Target: the TonB C-terminal domain-containing protein from Pseudomonadota.

Target sequence: MNNPAPDYPRLSKRLREEGVVVLELVVHKDGSVSQVEVQRSSGYPRLDKAALAAVRNWRYVPATRNGEAIDYRYRQPIEFSLTRAQQ

Starting nanobody (VHH), numbered sequentially rather than by an antibody scheme: QVQLVESGGGLVQTGGSLRLSCAASGRTSGLRAMGWFRQAPGKEREFVSSIIWLGDYPFYANSVKGRFTISRDNAKNTVYLQMNSLKAEDTAVYYCAALSRKYYTTELPGDYDYWGQGTQVTVSS

In silico complex, binder last:
Amino acid sequence: MNNPAPDYPRLSKRLREEGVVVLELVVHKDGSVSQVEVQRSSGYPRLDKAALAAVRNWRYVPATRNGEAIDYRYRQPIEFSLTRAQQ
Amino acid sequence: QVQLVESGGGLVQTGGSLRLSCAASGRTSGLRAMGWFRQAPGKEREFVSSIIWLGDYPFYANSVKGRFTISRDNAKNTVYLQMNSLKAEDTAVYYCAALSRKYYTTELPGDYDYWGQGTQVTVSS
């Protein structure tokens, strides 16, 4: 699975905006996601939008219960940090 | 290589409190989050709480929200889980876990790279 990193917006880099966007989403049995929404803003709408745009197309290993794949609601933090961005 | 050592478990009455600690040592500079999972006999390991280094943002399972508080002491590379209003269903072995991967969810044990040995919490009536 190729889950591309969110693009760090250029203006956010210039203004030194950093934070964690917490998304809430449903991971389906096939690994696809839906209902991707911001649960907690980073404090910067530009960062929040970048996180949403990236994660909507991500794929996950589905949750299982008693060995069976199930739909499951996750919280997905996305970090935007100028000191940790390249790690 | 990161080592995690839990402490603070024990026996407590219903309604009581305990504070768990997890000290991280080794190559800790790459850690992005730490958390707690628990496993009761005959049950699967379940998420309890986690905290992200960037912004110190906590996460809680619905079953513990409002009763448990996670915090950390960055100077000691230690996280704490303050457990209040304990119930019998909180009885379990509590495991500390840590991750260094760039993309993760805090609720999935498979995203955690390092695990402690566990500490027993027993809540009796």
């Amino acid at each position: 699975m190729n889950n591309p990193a969110p693009d760090y917006p250029r203006l956010s880099k210039r203004l030194r905006e950093e934070g964690v966007v917490v998304l809430e989403l449903v991971v389906h049995k096939d690994g696809s996601v839906s209902q991707v929404e911001v649960q907690r803003s980073s404090g910067y709408p530009r960062l929040d939008k970048a996180a949403l745009a990236a994660v909507r197309n991500w794929r996950y290993v589905p949750a299982t219960r008693n060995g069976e794949a199930i739909d499951y609601r996750y919280r997905q933090p996305i970090e935007f940090s100028l000191t940790r961005a390249q790690q | 290589q990161v080592q995690l050592v839990e402490s603070g478990g024990g026996l407590v009455q219903t309604g009581g409190s305990l504070r768990l600690s997890c000290a991280a040592s080794g190559r800790t500079s790459g850690l992005r989050a730490m958390g707690w999972f628990r496993q009761a006999p005959g049950k699967e390991r379940e998420f309890v709480s986690s905290i992200i280094w960037l912004g110190d943002y906590p996460f809680y399972a619905n079953s513990v929200k409002g009763r448990f508080t996670i915090s950390r002491d960055n100077a000691k590379n230690t996280v704490y889980l303050q457990m209040n209003s304990l119930k019998a269903e909180d009885t379990a072995v509590y495991y500390c876990a840590a991750l260094s991967r760039k993309y993760y969810t805090t609720e999935l044990p498979g995203d955690y790279d390092y695990w402690g040995q566990g500490t027993q919490v027993t809540v009796s009536s």

All structures and binding outcomes here are predictions from modelled interfaces, and none was measured.

## Round 1: positions 103 and 104

The binder's CDR3 took tryptophan in place of Tyr103 and glutamate in place of Tyr104. Tyr103 had packed against the target's Ala5, Pro6 and Trp58. Tyr104 had rested on target Pro77, hydrogen bonding to Glu79 and, through its backbone, to Gln76.

The result was a poorer predicted binder, so the starting design remained the reference, the best design so far. Trp103 kept the old contacts and reached Ile78 and Glu79, but Glu104 retained only the backbone bond. The binder's Lys65 also came near the like-charged target Arg75. Trading a ring on Pro77 for an acid near Glu79 may have been costly, though neither mutation was tried alone.

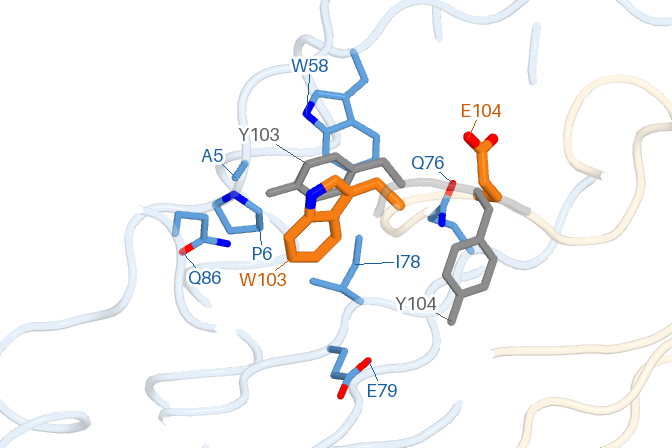
Tryptophan in place of Tyr103 and glutamate in place of Tyr104, with old side chains gray, new ones orange and target residues, including Trp58, Gln76 and Glu79, blue. Throughout, dashed lines are the polar contacts of just the one model drawn; the discussion ignores those that don't recur across predictions.

## Round 2: positions 30, 52, 105 and 108

This variant had arginine in place of Gly30 (CDR1), glutamate in place of Ile52 (CDR2), and, in CDR3, serine in place of Thr105 and phenylalanine in place of Leu108. Ile52 had packed against target Val20 and Pro77, and Leu108 against Tyr74. Gly30 had only grazed Arg84, and Thr105 the stretch from Tyr74 to Pro77.

It was a far poorer predicted binder and could not be placed confidently on the target. A charge facing the nonpolar Val20 and Pro77 was one plausible cause among several.

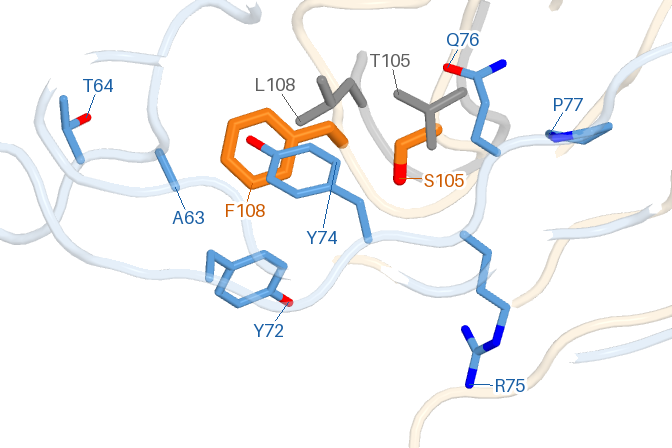
Serine in place of Thr105 and phenylalanine in place of Leu108, near target Tyr72 and Tyr74 to Pro77.

## Round 3: position 107

The only mutation was serine in place of CDR3's Glu107, which had formed a salt bridge with target Arg75.

This gave a poorer predicted binder, with no reliable binding geometry. Short, neutral serine cannot form a salt bridge, suggesting that Arg75 needed an acidic partner on this loop.

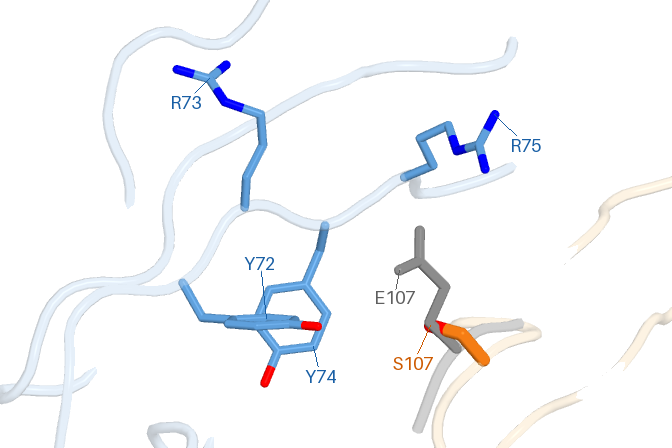
Serine in place of Glu107, beside target Tyr74 and Arg75.

## Round 4: positions 29, 55, 106 and 107

The binder received phenylalanine in place of Ser29, aspartate in place of Gly55, glutamate in place of Thr106 and, again, serine in place of Glu107. Ser29 had brushed target Arg84, Gly55 in CDR2 had made no consistent contact, and Thr106 had skimmed Pro77. Glu107 had paired with Arg75.

The combination was a better predicted binder and became the reference. Asp55 formed a salt bridge with target Arg40. Glu106 took over the bridge to Arg75, lay against that residue and hydrogen bonded to its backbone, including a backbone-to-backbone bond. Phe29 and Ser107 made only glancing contact.

Nearby, Tyr103 gained packing on target Ile78, and Thr105 on target Tyr60 and Tyr74. The binder's own Tyr60 lost its backbone bond to Arg75, and Tyr104 its bond to Glu79. Ser107 was probably tolerated now because Glu106 supplied the acid, although the gain could not be assigned to any single mutation.

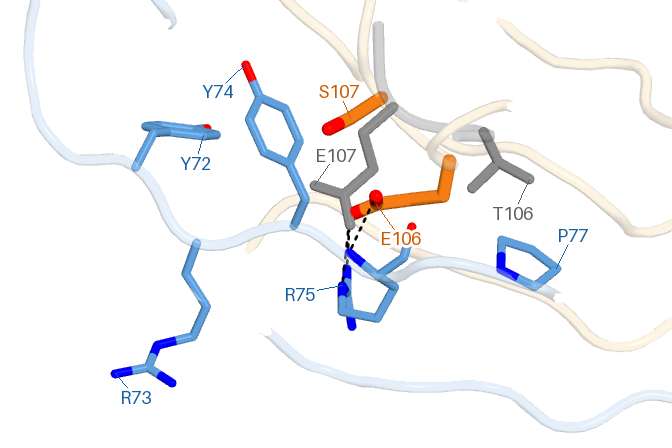
Glutamate in place of Thr106 and serine in place of Glu107, with target Tyr74, Arg75 and Pro77.

## Round 5: position 32

CDR1 was given lysine in place of Arg32. The arginine had formed a salt bridge with target Glu79 and leaned on Arg84 despite their like charges.

Keeping the charge still yielded a poorer predicted binder. Lys32 held the salt bridge but left Arg84, and the binder's Leu31 lost its backbone hydrogen bond to that residue. Arginine's flat guanidinium group can stack on another arginine, which may have helped position the loop.

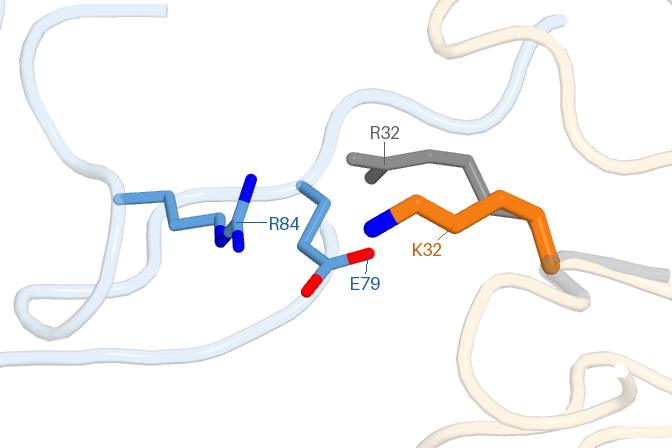
Lysine in place of Arg32, with target Glu79 and Arg84.

## Round 6: position 30

This round tried aspartate in place of Gly30, which had made only marginal contact with target Arg84.

The variant was neither a clearly better nor a clearly poorer predicted binder, and the reference stood. Asp30 stayed at the fringe and formed no salt bridge, probably explaining its small effect. Elsewhere, the binder's Lys102 gained contact with target Gln87, while Leu108 came off Tyr74.

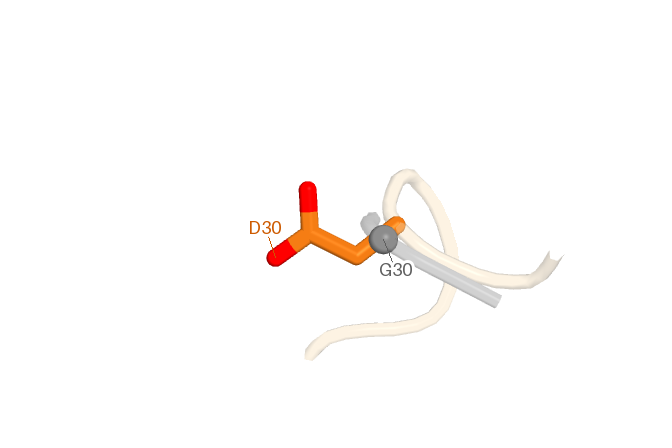
Aspartate in place of Gly30, with no target residue near enough to draw.

## Round 7: positions 29, 59, 103 and 107

The mutations were aspartate in place of Phe29, methionine in place of Phe59, valine in place of Tyr103 and methionine in place of Ser107. Phe59 in CDR2 had packed against target Val22, Arg75 and Pro77, and Tyr103 against Ala5, Pro6, Trp58 and Ile78. The other two had been peripheral, near Arg84 and Tyr74.

A far poorer predicted binder emerged, its placement uncertain. Removing two well-packed aromatic rings likely mattered more than the peripheral changes.

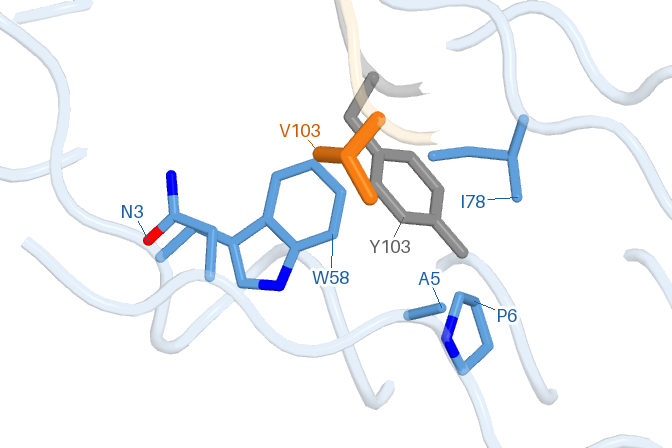
Valine in place of Tyr103, facing target Ala5, Pro6, Trp58 and Ile78.

## Round 8: positions 32 and 106

Lysine in place of Arg32 returned alongside tyrosine in place of Glu106. Arg32 had engaged target Glu79 and Arg84, while Glu106 had held both the side chain and backbone of Arg75.

Together they made a far poorer predicted binder, and no dependable complex was modelled. Lys32 alone had cost less, so removing the acidic partner of Arg75 probably added to the damage.

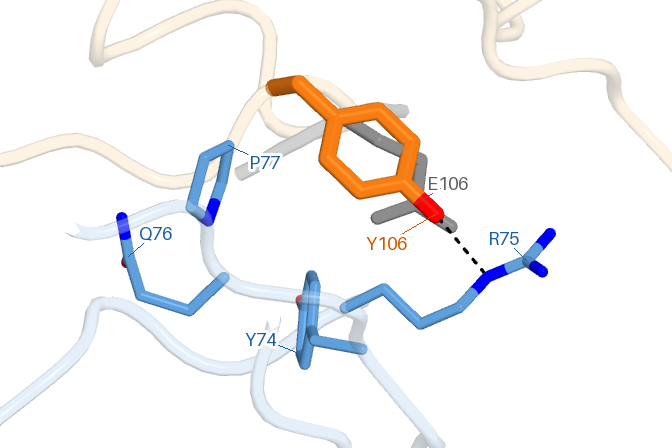
Tyrosine in place of Glu106, beside target Tyr74 to Pro77.

## Round 9: positions 54 and 104

The binder carried proline in place of Leu54 and glutamine in place of Tyr104. Leu54 in CDR2 had packed against target Val20 and Glu79. Tyr104 had covered Pro77 and made a backbone bond to Gln76.

This pair also produced a far poorer predicted binder, lacking a trustworthy orientation. Proline could have distorted CDR2, and glutamine offered Pro77 no ring, so either may have contributed.

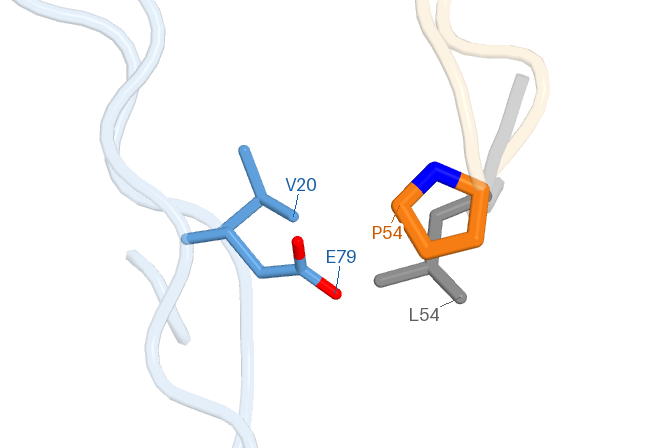
Proline in place of Leu54, near target Val20 and Glu79.

## Round 10: positions 31 and 103

Here the mutations were asparagine in place of Leu31 and threonine in place of Tyr103. Leu31 had bonded to target Arg84 through its backbone, and Tyr103 had covered the patch around Pro6, Trp58 and Ile78.

The design was a far poorer predicted binder, with no well-defined complex. Since asparagine could in principle make the same backbone bond, the likelier cause was that threonine was too small for Tyr103's patch.

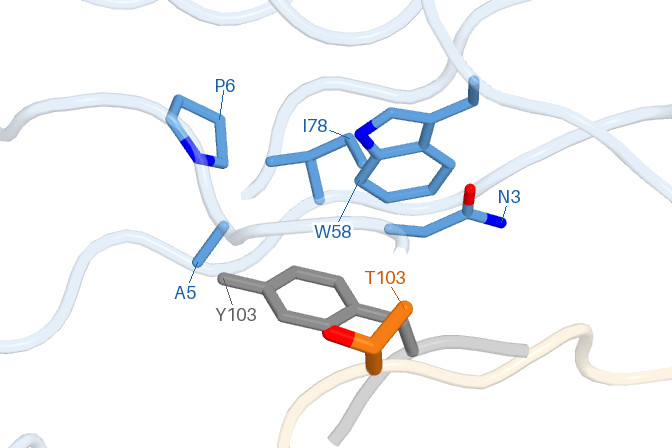
Threonine in place of Tyr103, opposite target Ala5, Pro6, Trp58 and Ile78.

## Round 11: position 59

The variant had valine in place of Phe59, whose ring had spanned target Val22, Arg75 and Pro77.

That alone made it a far poorer predicted binder, and its position on the target was unresolved. Valine is also hydrophobic, so the site apparently required phenylalanine's reach and flat shape.

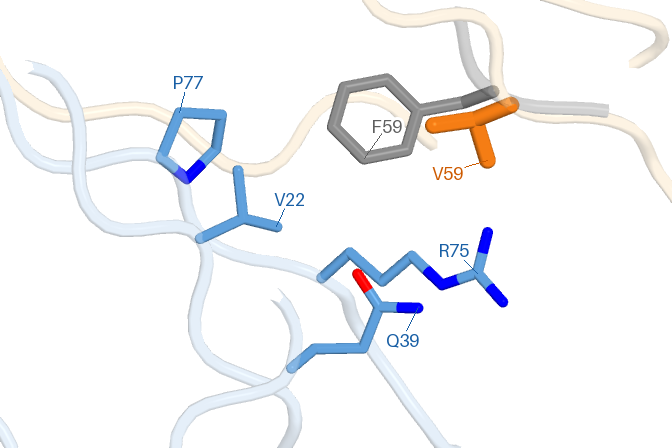
Valine in place of Phe59, with target Val22, Arg75 and Pro77.

## Round 12: position 104

The single change was serine in place of Tyr104, the residue lying on target Pro77 and bonded by its backbone to Gln76.

The outcome was a far poorer predicted binder with no convincing fit. Aromatic rings stack well on proline, and losing that stacking could also account for the results with glutamate and glutamine here.

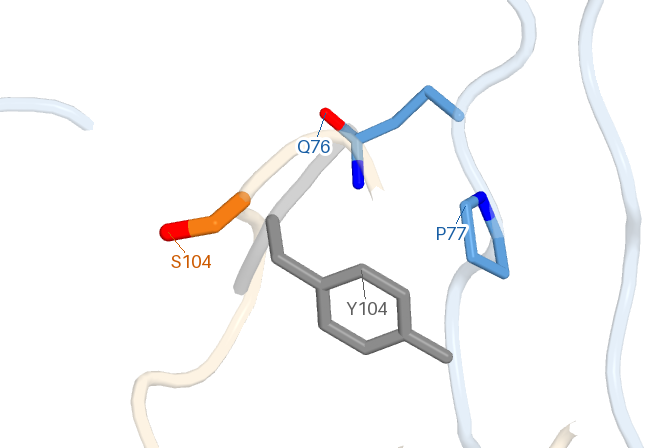
Serine in place of Tyr104, next to target Gln76 and Pro77.

## Round 13: positions 54 and 103

This round combined arginine in place of Leu54 with histidine in place of Tyr103. The leucine had touched target Val20 and Glu79, and the tyrosine Ala5, Pro6, Trp58 and Ile78.

Against the reference, it was a far poorer predicted binder, and its binding mode was unclear. Both mutations put more polar groups against largely nonpolar surfaces, a likely cost despite the acidic Glu79 near position 54.

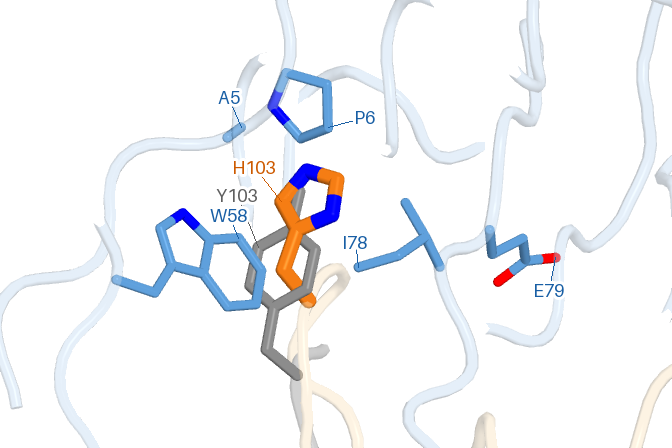
Histidine in place of Tyr103, near target Pro6, Trp58 and Ile78.

## Round 14: position 105

CDR3 received tryptophan in place of Thr105, which had packed against the target's Tyr60 and Tyr74.

The mutant was a far poorer predicted binder. Trp105 kept those contacts and reached Val27, but Glu106 lost its hydrogen bonds to the Arg75 backbone, and Leu108 left Tyr74. The bulky ring seems to have pushed its neighbors out of position.

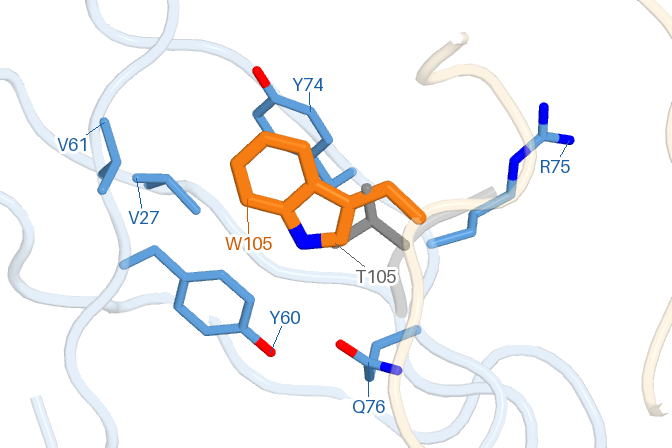
Tryptophan in place of Thr105, among target Val27, Tyr60, Tyr74 and Arg75.

## Round 15: position 108

The mutation was asparagine in place of Leu108, a CDR3 residue that had rested against target Tyr74.

A far better predicted binder resulted, and it became the reference. Asn108 packed against Tyr74 just as leucine had, so the contacts did not explain the gain.

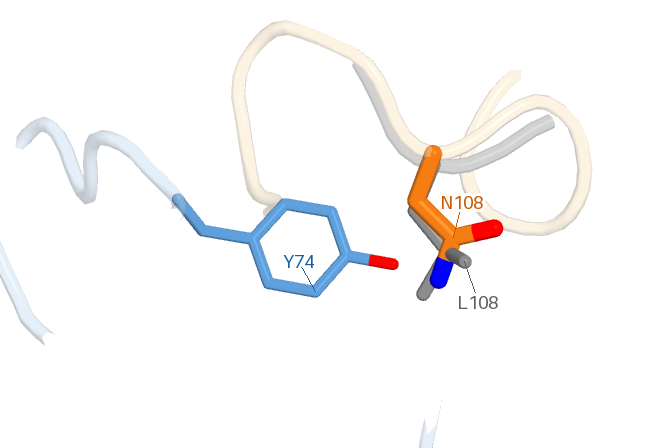
Asparagine in place of Leu108, beside target Tyr74.

## Round 16: positions 31 and 105

The binder took phenylalanine in place of Leu31 and leucine in place of Thr105. Leu31 had made a backbone bond to target Arg84, and Thr105 had packed against target Tyr60 and Tyr74.

This was a better predicted binder, and both mutations were kept. Phe31 had no lasting target contact, while Leu105 retained both tyrosines and added Gln76. Leucine may have filled the site more fully than threonine without tryptophan's crowding, but it was not tested alone.

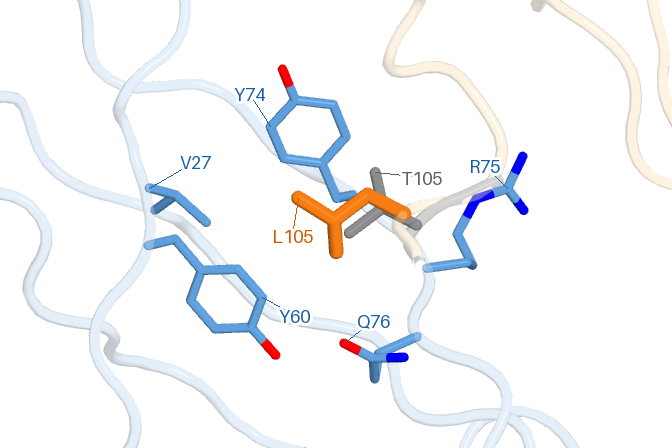
Leucine in place of Thr105, with target Tyr60, Tyr74 and Gln76.

## Final design and target preferences

The best design combined the mutations of rounds 4, 15 and 16. It was a far better predicted binder than the start, with a confidently modelled interface.

Final sequence: QVQLVESGGGLVQTGGSLRLSCAASGRTFGFRAMGWFRQAPGKEREFVSSIIWLDDYPFYANSVKGRFTISRDNAKNTVYLQMNSLKAEDTAVYYCAALSRKYYLESNPGDYDYWGQGTQVTVSS

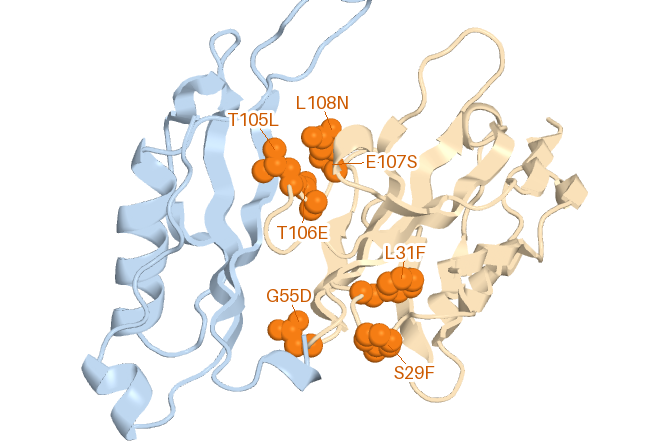
The final complex, with the target pale blue, the binder pale orange and side chains that differ from the start as orange spheres.

The predictions favored a hydrophobic center on the target's strands. Binder Phe59 and Tyr104 both covered Pro77, and shrinking either alone was very costly. Ile52, Leu54 and Tyr57 extended the packing across Pro77, Val20 and Val22. Tyr103 covered target Pro6, Trp58 and Ile78, and smaller residues there always fared badly, though only alongside other mutations. Position 105 seemed to suit a medium nonpolar side chain against target Tyr60 and Tyr74, while asparagine was preferred to leucine at 108.

Around this center, the favored design matched charges: binder Glu106 with target Arg75, Asp55 with Arg40, and Arg32 with Glu79. Backbone bonds from positions 104 and 106 also tied CDR3 to Gln76 and Arg75. The predictions argued against leaving Arg75 without an acid, using lysine at 32, placing charges on the nonpolar patches, or crowding position 105 with tryptophan.